# Designing a nanobody against a Streptomyces SH3 domain-containing protein

The target is an SH3 domain-containing protein from Streptomyces.

Target sequence: MLSAKIRRSAAWGGVVATLTGAWVLGGAGTANAAGFHTANVQVNVRTGPSTSHRIIQVLPARSVVNIVCQTEGERVTGTYGTSAIWDKLSNNGFVSDTNVNTGSDGYIPGSPRCSGSPS

Starting nanobody, numbered sequentially rather than by an antibody scheme: QVQLQESGGGLVQPGGSLRLSCAASGLTSSINIMGWFRQAPGKEREFVAMITRSGSSTDYADSVKGRFTISRDNGKNTVYLQMDSLKPEDTAVYYCAAAFGEVSERYWKRQFNSWGQGTQVTVSS

This is the structural model for those sequences.
């Protein structure tokens, strides 16, 4: 099942030299936190990475968001499929990655994970 | 915002059939799932059936599997509930419902937050 995000893979392929832990730089504000368009539907922005967290904003279709980090949260289905990945925005809100066109169905290469311990 | 309008309820004999319709209007672009719930007198509202925006996934309460079919118009915000082999215990007010945005794999039944006014289905000889 190919998602809409894969159709833009040329913009993401081959940009970053692969280091073990290139994704563990820990820094925010890299070029990989650049803006992305949300899906062509309204998108909820929540206080945390699950549907139990309060919606603080509803973005119009195809809004541009800046992702500062990504984290695992509740597994949800949205426009681009099913995923447990949530994107923390520069305004500290969270959107499900299933509603953001990042060019990748998984974590964005080079984007940091949000601070916090695994498990 | 979103208005949901049910139609198609009525009185039917056991073993009969009815088809309910639910039309969504207003700000419908963010509806990700639509479904049907029902409430018999003195009972809590219970889930009946759900369909995703794409139509690719459905789910049913065990009590209606094999007898009820949920469907939708292609690319439209109208859903249908075909109810066959109706029993007296199917007697209830049937409510159309919608949920918006990303939909929880485990908890989606709690996410329905827009409701129609309901349509009465009575199964009686």
């Amino acid at each position: 099942m190919l998602s809409a995000k894969i159709r833009r893979s040329a913009a993401w392929g081959g940009v970053v030299a692969t280091l073990t832990g290139a994704w563990v730089l820990g820094g925010a504000g890299t070029a990989n936190a650049a803006g992305f368009h949300t899906a062509n539907v309204q998108v909820n922005v929540r206080t945390g990475p699950s549907t139990s967290h309060r919606i603080i904003q509803v973005l119009p279709a195809r809004s541009v968001v800046n992702i500062v980090c990504q984290t695992e949260g509740e597994r949800v289905t949205g426009t681009y499929g099913t995923s447990a990945i949530w994107d923390k925005l520069s305004n500290n809100g969270f959107v499900s990655d299933t509603n953001v066109n990042t060019g990748s169905d998984g974590y964005i290469p080079g984007s940091p994970r949000c601070s916090g311990s695994p498990s | 915002q979103v208005q949901l309008q049910e139609s198609g309820g009525g009185l039917v004999q056991p073993g009969g059939s009815l088809r309910l319709s639910c039309a969504a209007s207003g700000l419908t672009s963010s509806i990700n799932i639509m479904g049907w719930f029902r409430q018999a007198p003195g009972k809590e509202r219970e889930f009946v059936a759900m369909i995703t925006r794409s139509g690719s996934s459905t789910d049913y309460a065990d009590s209606v599997k094999g007898r009820f079919t949920i469907s939708r118009d292609n690319g439209k915000n109208t859903v249908y509930l075909q109810m066959d082999s109706l029993k007296p215990e199917d007697t209830a007010v049937y409510y159309c419902a919608a949920a918006f945005g990303e939909v929880s794999e485990r908890y989606w039944k709690r996410q329905f937050n827009s409701w129609g006014q309901g349509t009465q289905v009575t199964v009686s000889s």

All structures and binding outcomes here are computed predictions, not assay measurements.

## CDR3 and CDR1 beside target Glu74 and Gln42

The first candidate combines Ser104Phe, Glu105Tyr and Tyr107Asn in CDR3. In the starting baseline, Ser104 hydrogen-bonds to target Glu74, which Tyr107 grazes. Glu105 meets target Arg75 through packing, a salt bridge and a backbone hydrogen bond.

This candidate is predicted to be a far weaker binder. It has no reliable pose, so its contacts are unknown, though removing polar partners for two charged residues is a plausible cost.

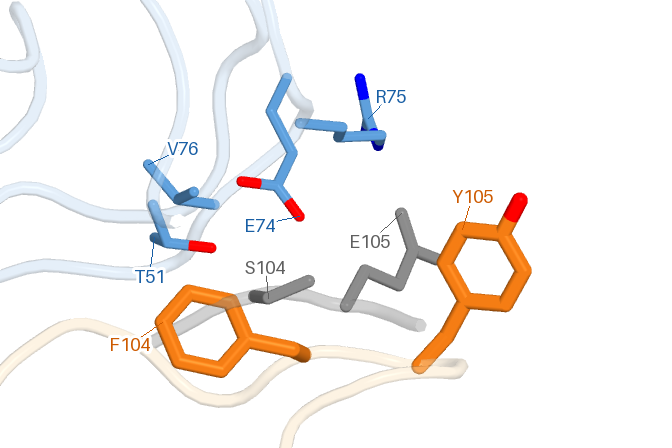
Glu105Tyr and Ser104Phe are overlaid on the earlier pose, with old side chains gray, new ones orange, and target Thr51, Glu74, Arg75 and Val76 blue. The close-ups each come from a single predicted structure, whose polar contacts are dashed; the text follows the consensus of the predictions, so the two can differ.

Leu27Met replaces a CDR1 residue that brushes target Gln42. Grafting it onto the baseline leaves the modelled grip about the same. Methionine makes equally faint contact, suggesting a peripheral position, and leucine stays.

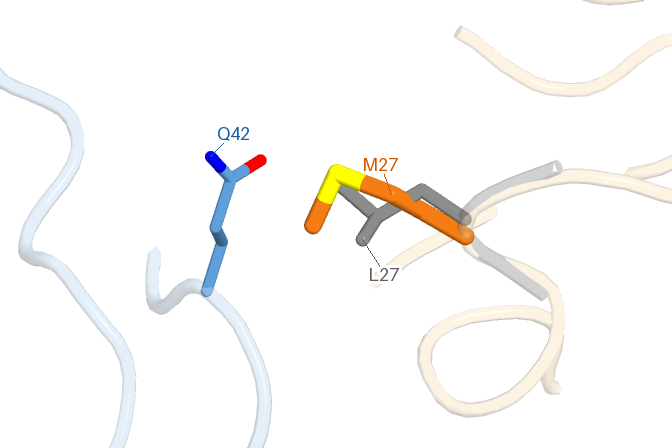
Leu27Met appears beside target Gln42, with the old binder laid onto the new pose.

Tyr107Phe removes the hydroxyl from the CDR3 ring that grazes target Glu74. Under this replacement, the predicted interaction is essentially unaffected. Phenylalanine keeps the glancing contact, so the hydroxyl probably contributes little. The baseline stands.

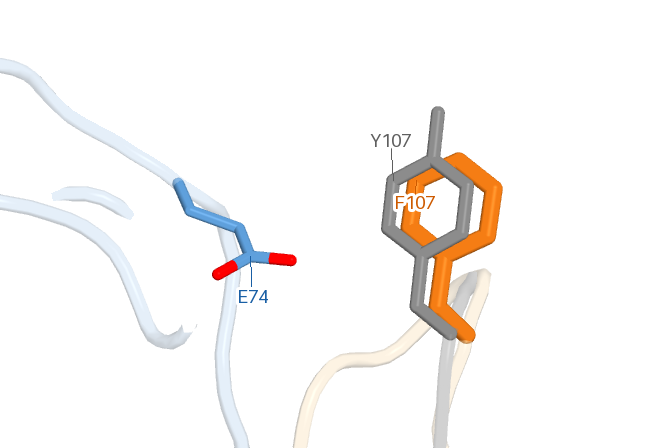
Tyr107Phe is shown beside target Glu74.

Gly101Leu and Ser104Gln come together in CDR3. Gly101 lightly touches target Asn44 and Thr77, while Ser104 bonds to target Glu74. The pair makes for a much worse predicted binder, with no dependable pose. Both candidates that enlarge Ser104 fare badly, hinting at limited room, but losing glycine's flexibility could also distort the loop.

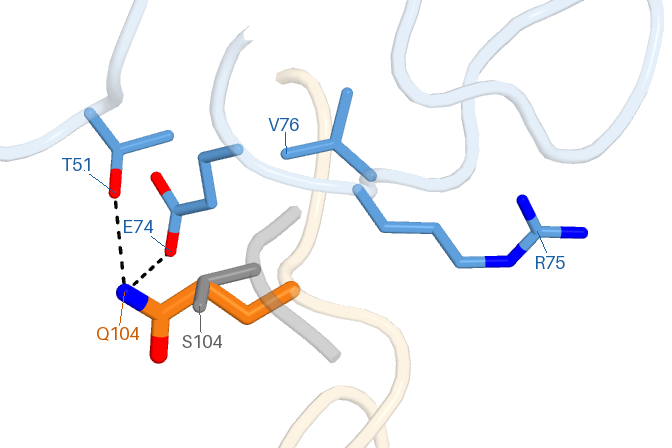
Ser104Gln is shown with target Thr51, Glu74, Arg75 and Val76.

## CDR1, CDR2 and the edge of CDR3

The next candidate carries Ser29Phe and Ser30Arg in CDR1 and Arg53Ser in CDR2. Ser29 skims target Val41, Ser30 hydrogen-bonds to the backbone and side chain of target Gln42, and Arg53 has no lasting partner.

Binding is expected to be stronger, and this candidate becomes the baseline. Phe29 rests against target Gln42, Arg30 only brushes it, and Ser53 grazes target Val41 and Thr79. The binder's unchanged Asn32 gains packing against target Val41 and hydrogen bonds to target Thr79 and Asn99. The loops may settle better together, but no single replacement can take the credit.

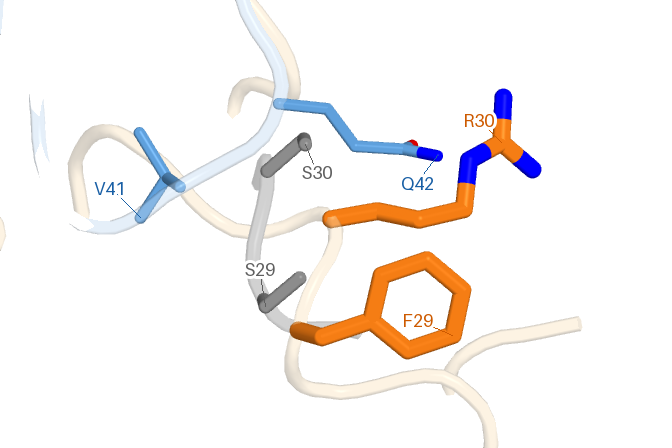
Ser29Phe and Ser30Arg are shown with target Val41 and Gln42.

Thr52Tyr and Ser57Gln alter CDR2. Thr52 lies against target Gly78 and Thr79, bonding to the latter's backbone, while Ser57 skims target Tyr80 and Gly81. Built from the baseline, this candidate is computed to be the weaker binder. Tyr52 contacts target Thr77 and Gly78 without the hydrogen bond, and binder Phe29 loses its packing on target Gln42. The long ring probably cannot place its hydroxyl where threonine does.

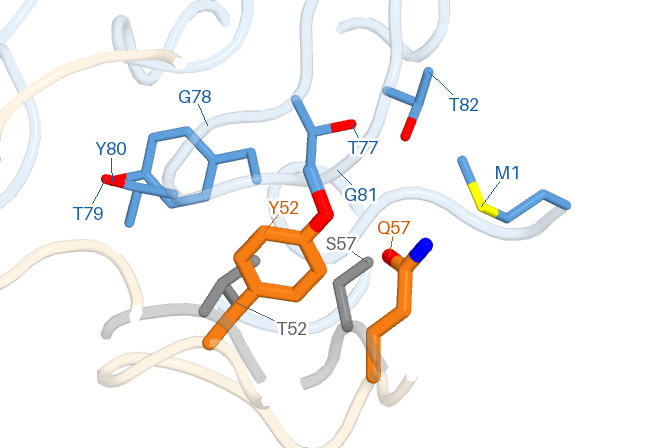
Thr52Tyr and Ser57Gln are shown along target Thr77 through Thr82.

Tyr107Thr removes the CDR3 ring that now grazes target Thr51 and Glu74. Adding it to the baseline leaves the predicted grip roughly unchanged, and it is not kept. Threonine retains both faint contacts, although binder Gln111 loses a hydrogen bond to target Thr51. The ring appears dispensable.

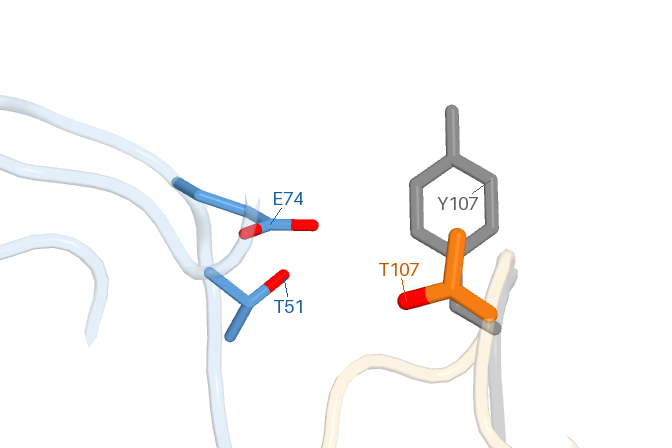
Tyr107Thr is shown with target Thr51 and Glu74.

Ser53Arg restores the CDR2 arginine, alongside Arg106Ala in CDR3. Ser53 brushes target Val41 and Thr79, and Arg106 has no stable contact. Under this pair, the modelled interaction is disfavoured. Arg53 leans on target Val41, while Ala106 remains unengaged. A charge beside a hydrophobic side chain may be costly, though an indirect effect of Ala106 is also possible.

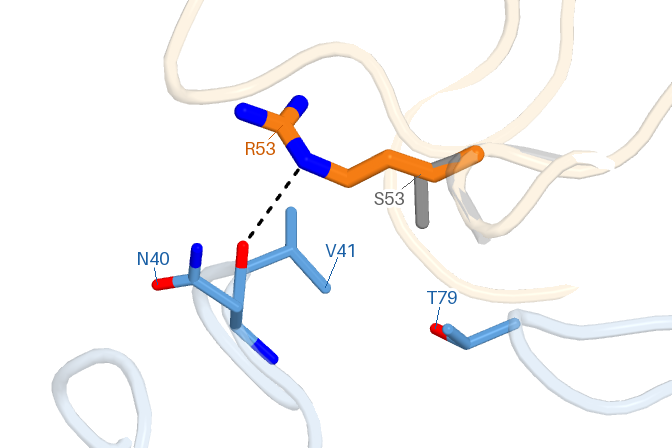
Ser53Arg is shown with target Asn40, Val41 and Thr79.

## CDR3 and CDR1 around the target's Arg75 strand

Glu105Val and Asn113Asp replace CDR3 residues that have no persistent target contact in the current baseline. They make for a better predicted binder, and both carry forward.

Val105 forms a backbone hydrogen bond with target Arg75 and nestles against it and Val76, while Asp113 stays unengaged. Target Gln42 gains packing from binder Arg30 and hydrogen bonds from binder Asn32 and Phe100, but loses packing from binder Phe29. Asn32 also gives up its contacts with target Val41 and Asn99. Valine's preference for extended backbones may help CDR3 pair with the strand, although its effect is not isolated.

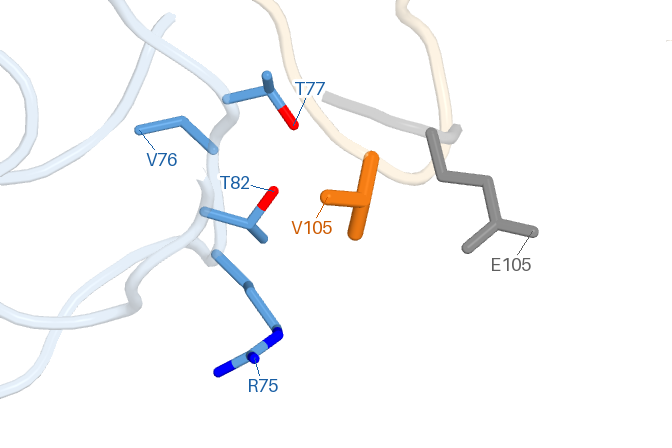
Glu105Val is shown with target Arg75, Val76, Thr77 and Thr82.

Asn32Gly and Ile33Val shorten CDR1 side chains. Asn32 bonds to the backbone of target Gln42, and Ile33 sits against target Thr77. Binding is expected to be far weaker than the baseline's. Gly32 merely grazes target Thr79, Val33 scarcely reaches target Thr77, and binder Phe100 loses its backbone bond to target Gln42. The smaller residues probably cannot span the gap.

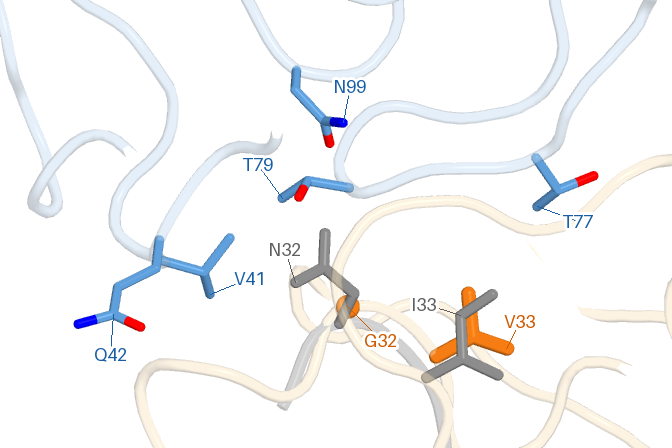
Asn32Gly and Ile33Val are shown with target Gln42, Thr77 and Thr79.

Phe29Val in CDR1 accompanies Glu102Leu in CDR3. Phe29 now shares a backbone hydrogen bond with target Gln42. Glu102 forms a salt bridge with target Arg46, bonds to target Asn99, and fits against target Val76, Trp86 and Ser96. This candidate is predicted to be much the weaker binder, and no trustworthy pose emerges. Leucine's inability to make those polar contacts is a likely cause, though Val29 may contribute.

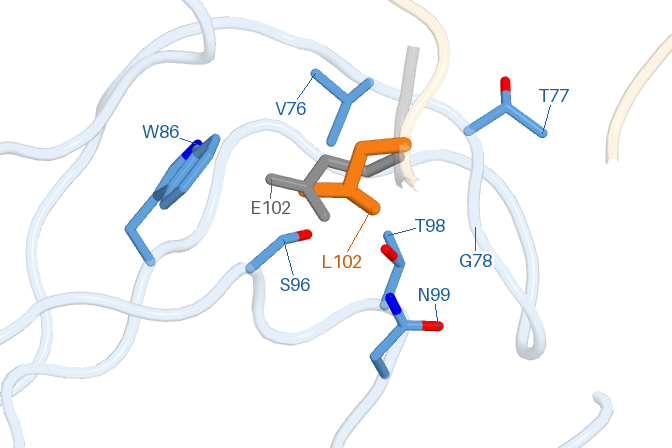
Glu102Leu is shown with target Val76, Trp86, Ser96 and Asn99.

Trp108Phe shrinks a CDR3 aromatic residue with no consistent target contact. Grafting it onto the baseline improves the computed grip, so it is kept. Phe108 is likewise unengaged, and the contacts do not explain the gain.

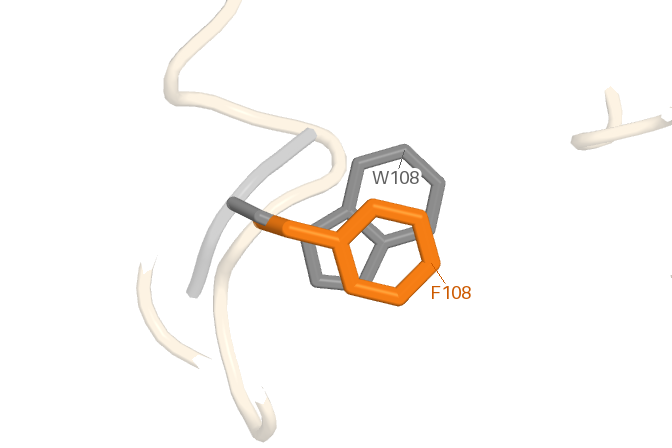
Trp108Phe is shown with no target residue near enough to draw.

## The loops around target Val41, Gln42 and Thr79

Arg30Thr, Ser56Ile and Gln111Tyr span all three loops. Arg30 rests on target Gln42, Ser56 skims target Ala4, Thr79 and Tyr80, and Gln111 hydrogen-bonds to target Thr51. Under these replacements, the predicted interaction is strongly disfavoured.

Thr30 keeps the packing and Ile56 meets target Ala4, but Tyr111 only brushes target Thr51 and Glu74. Binder Asn32 and Phe100 lose their bonds to target Gln42, with Asn32 turning to target Thr79 and Asn99. The new contacts apparently cannot repay those lost.

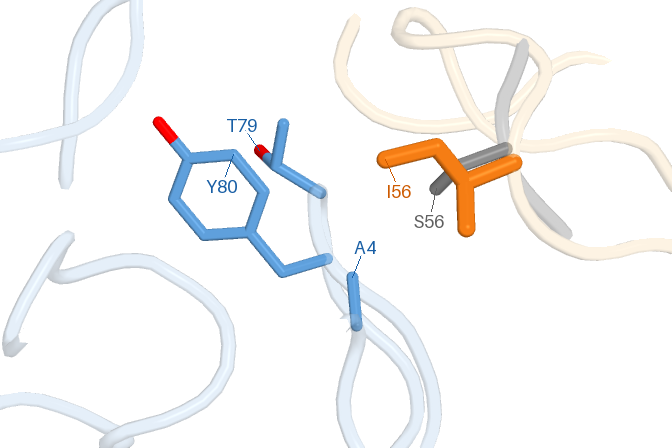
Ser56Ile is shown with target Ala4, Thr79 and Tyr80.

Phe29Ser, Arg30His and Gln111His change the CDR1 pair touching target Gln42 and the CDR3 partner of target Thr51. They make for a far worse modelled binder. Ser29 keeps the backbone bond and His30 the packing, while His111 contacts target Thr51 without a hydrogen bond. Binder Met50 gains packing on target Thr77, but Asn32 again switches partners and Phe100 releases target Gln42, which may explain the decline.

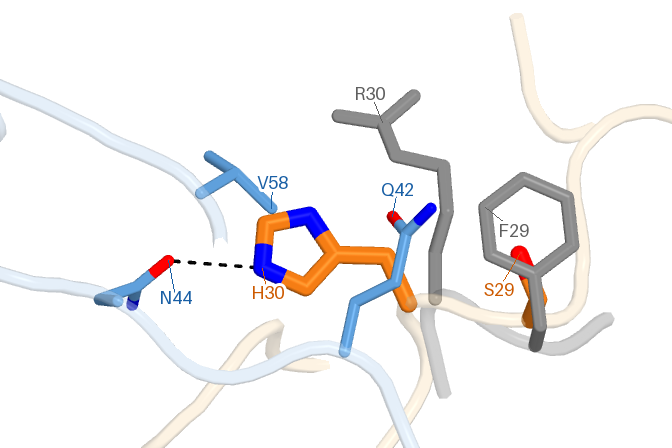
Phe29Ser and Arg30His are shown with target Gln42, Asn44 and Val58.

Ile31Met, Ser53Met and Val105Thr alter one residue per loop. Ile31 grazes target Val41, Ser53 grazes target Val41 and Thr79, and Val105 lies along target Arg75 and Val76. Binding is expected to fall far below the baseline's.

Met31 remains marginal, Met53 disengages, and Thr105 keeps valine's contacts while adding a hydrogen bond. Binder Phe29 and Asn32 lose their bonds to target Gln42, Asn32 shifts to target Val41 and Thr79, and binder Thr52 loses its packing. These rearrangements probably outweigh the extra bond.

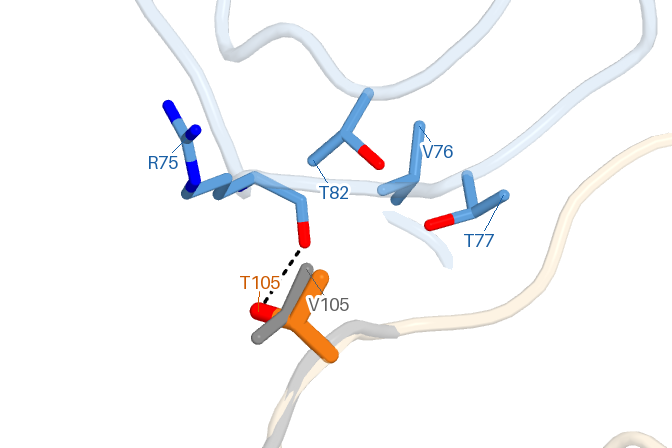
Val105Thr is shown with target Arg75, Val76, Thr77 and Thr82.

Arg30Asn in CDR1 joins Thr52Val and Ser53Arg in CDR2. Arg30 leans on target Gln42, Thr52 packs against and bonds to target Thr79, and Ser53 skims target Val41 and Thr79. This candidate is computed to be the weaker binder by a wide margin.

Asn30 hardly reaches target Gln42, Val52 keeps only the packing, and Arg53 meets target Val41. Binder Phe29 and Asn32 trade their bonds to target Gln42 for other contacts, and binder Ile33 loses its packing. The missing hydroxyl and rearranged CDR1 contacts are both plausible causes.

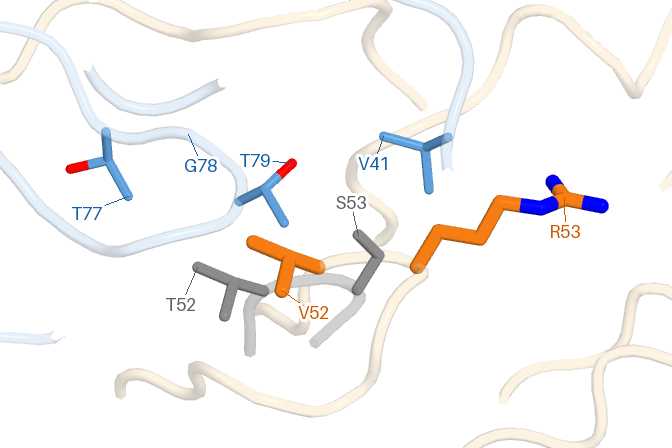
Thr52Val and Ser53Arg are shown with target Val41, Thr77, Gly78 and Thr79.

## The whole interface

The best design carries Ser29Phe, Ser30Arg, Arg53Ser, Glu105Val, Trp108Phe and Asn113Asp. It is predicted to bind far better than the starting nanobody, with a confidently modelled interface.

Final sequence: QVQLQESGGGLVQPGGSLRLSCAASGLTFRINIMGWFRQAPGKEREFVAMITSSGSSTDYADSVKGRFTISRDNGKNTVYLQMDSLKPEDTAVYYCAAAFGEVSVRYFKRQFDSWGQGTQVTVSS

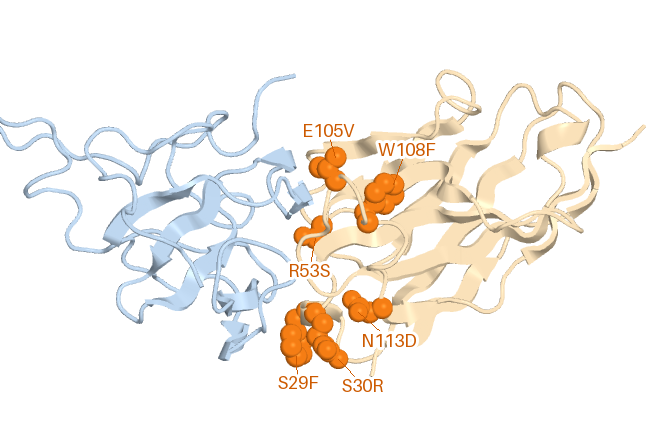
The final complex shows the target in pale blue, the binder in pale orange, and side chains changed from the start as orange spheres.

The predictions favor a CDR3 whose Val103 and Val105 pair backbones with target Thr77 and Arg75. Around them, they favor an acidic Glu102 facing target Arg46, a small polar Ser104 at target Glu74, and a hydrogen-bonding Gln111 at target Thr51. Binder position 108 prefers phenylalanine to tryptophan, while 27 and 107 tolerate the single replacements tried.

In the other loops, they favor Phe29, Arg30 and the Asn32 amide around target Gln42, hydrophobic Ile33 on target Thr77, and compact, hydroxyl-bearing Thr52 and Ser54 bonding to the backbone of target Thr79.

They argue against bulk at binder positions 52, 53 and 104, a hydrophobic residue at 102, and changes that break the hydrogen bonds to target Gln42, even when new contacts appear. These cautions are inferred from combined replacements, so each position's share remains uncertain.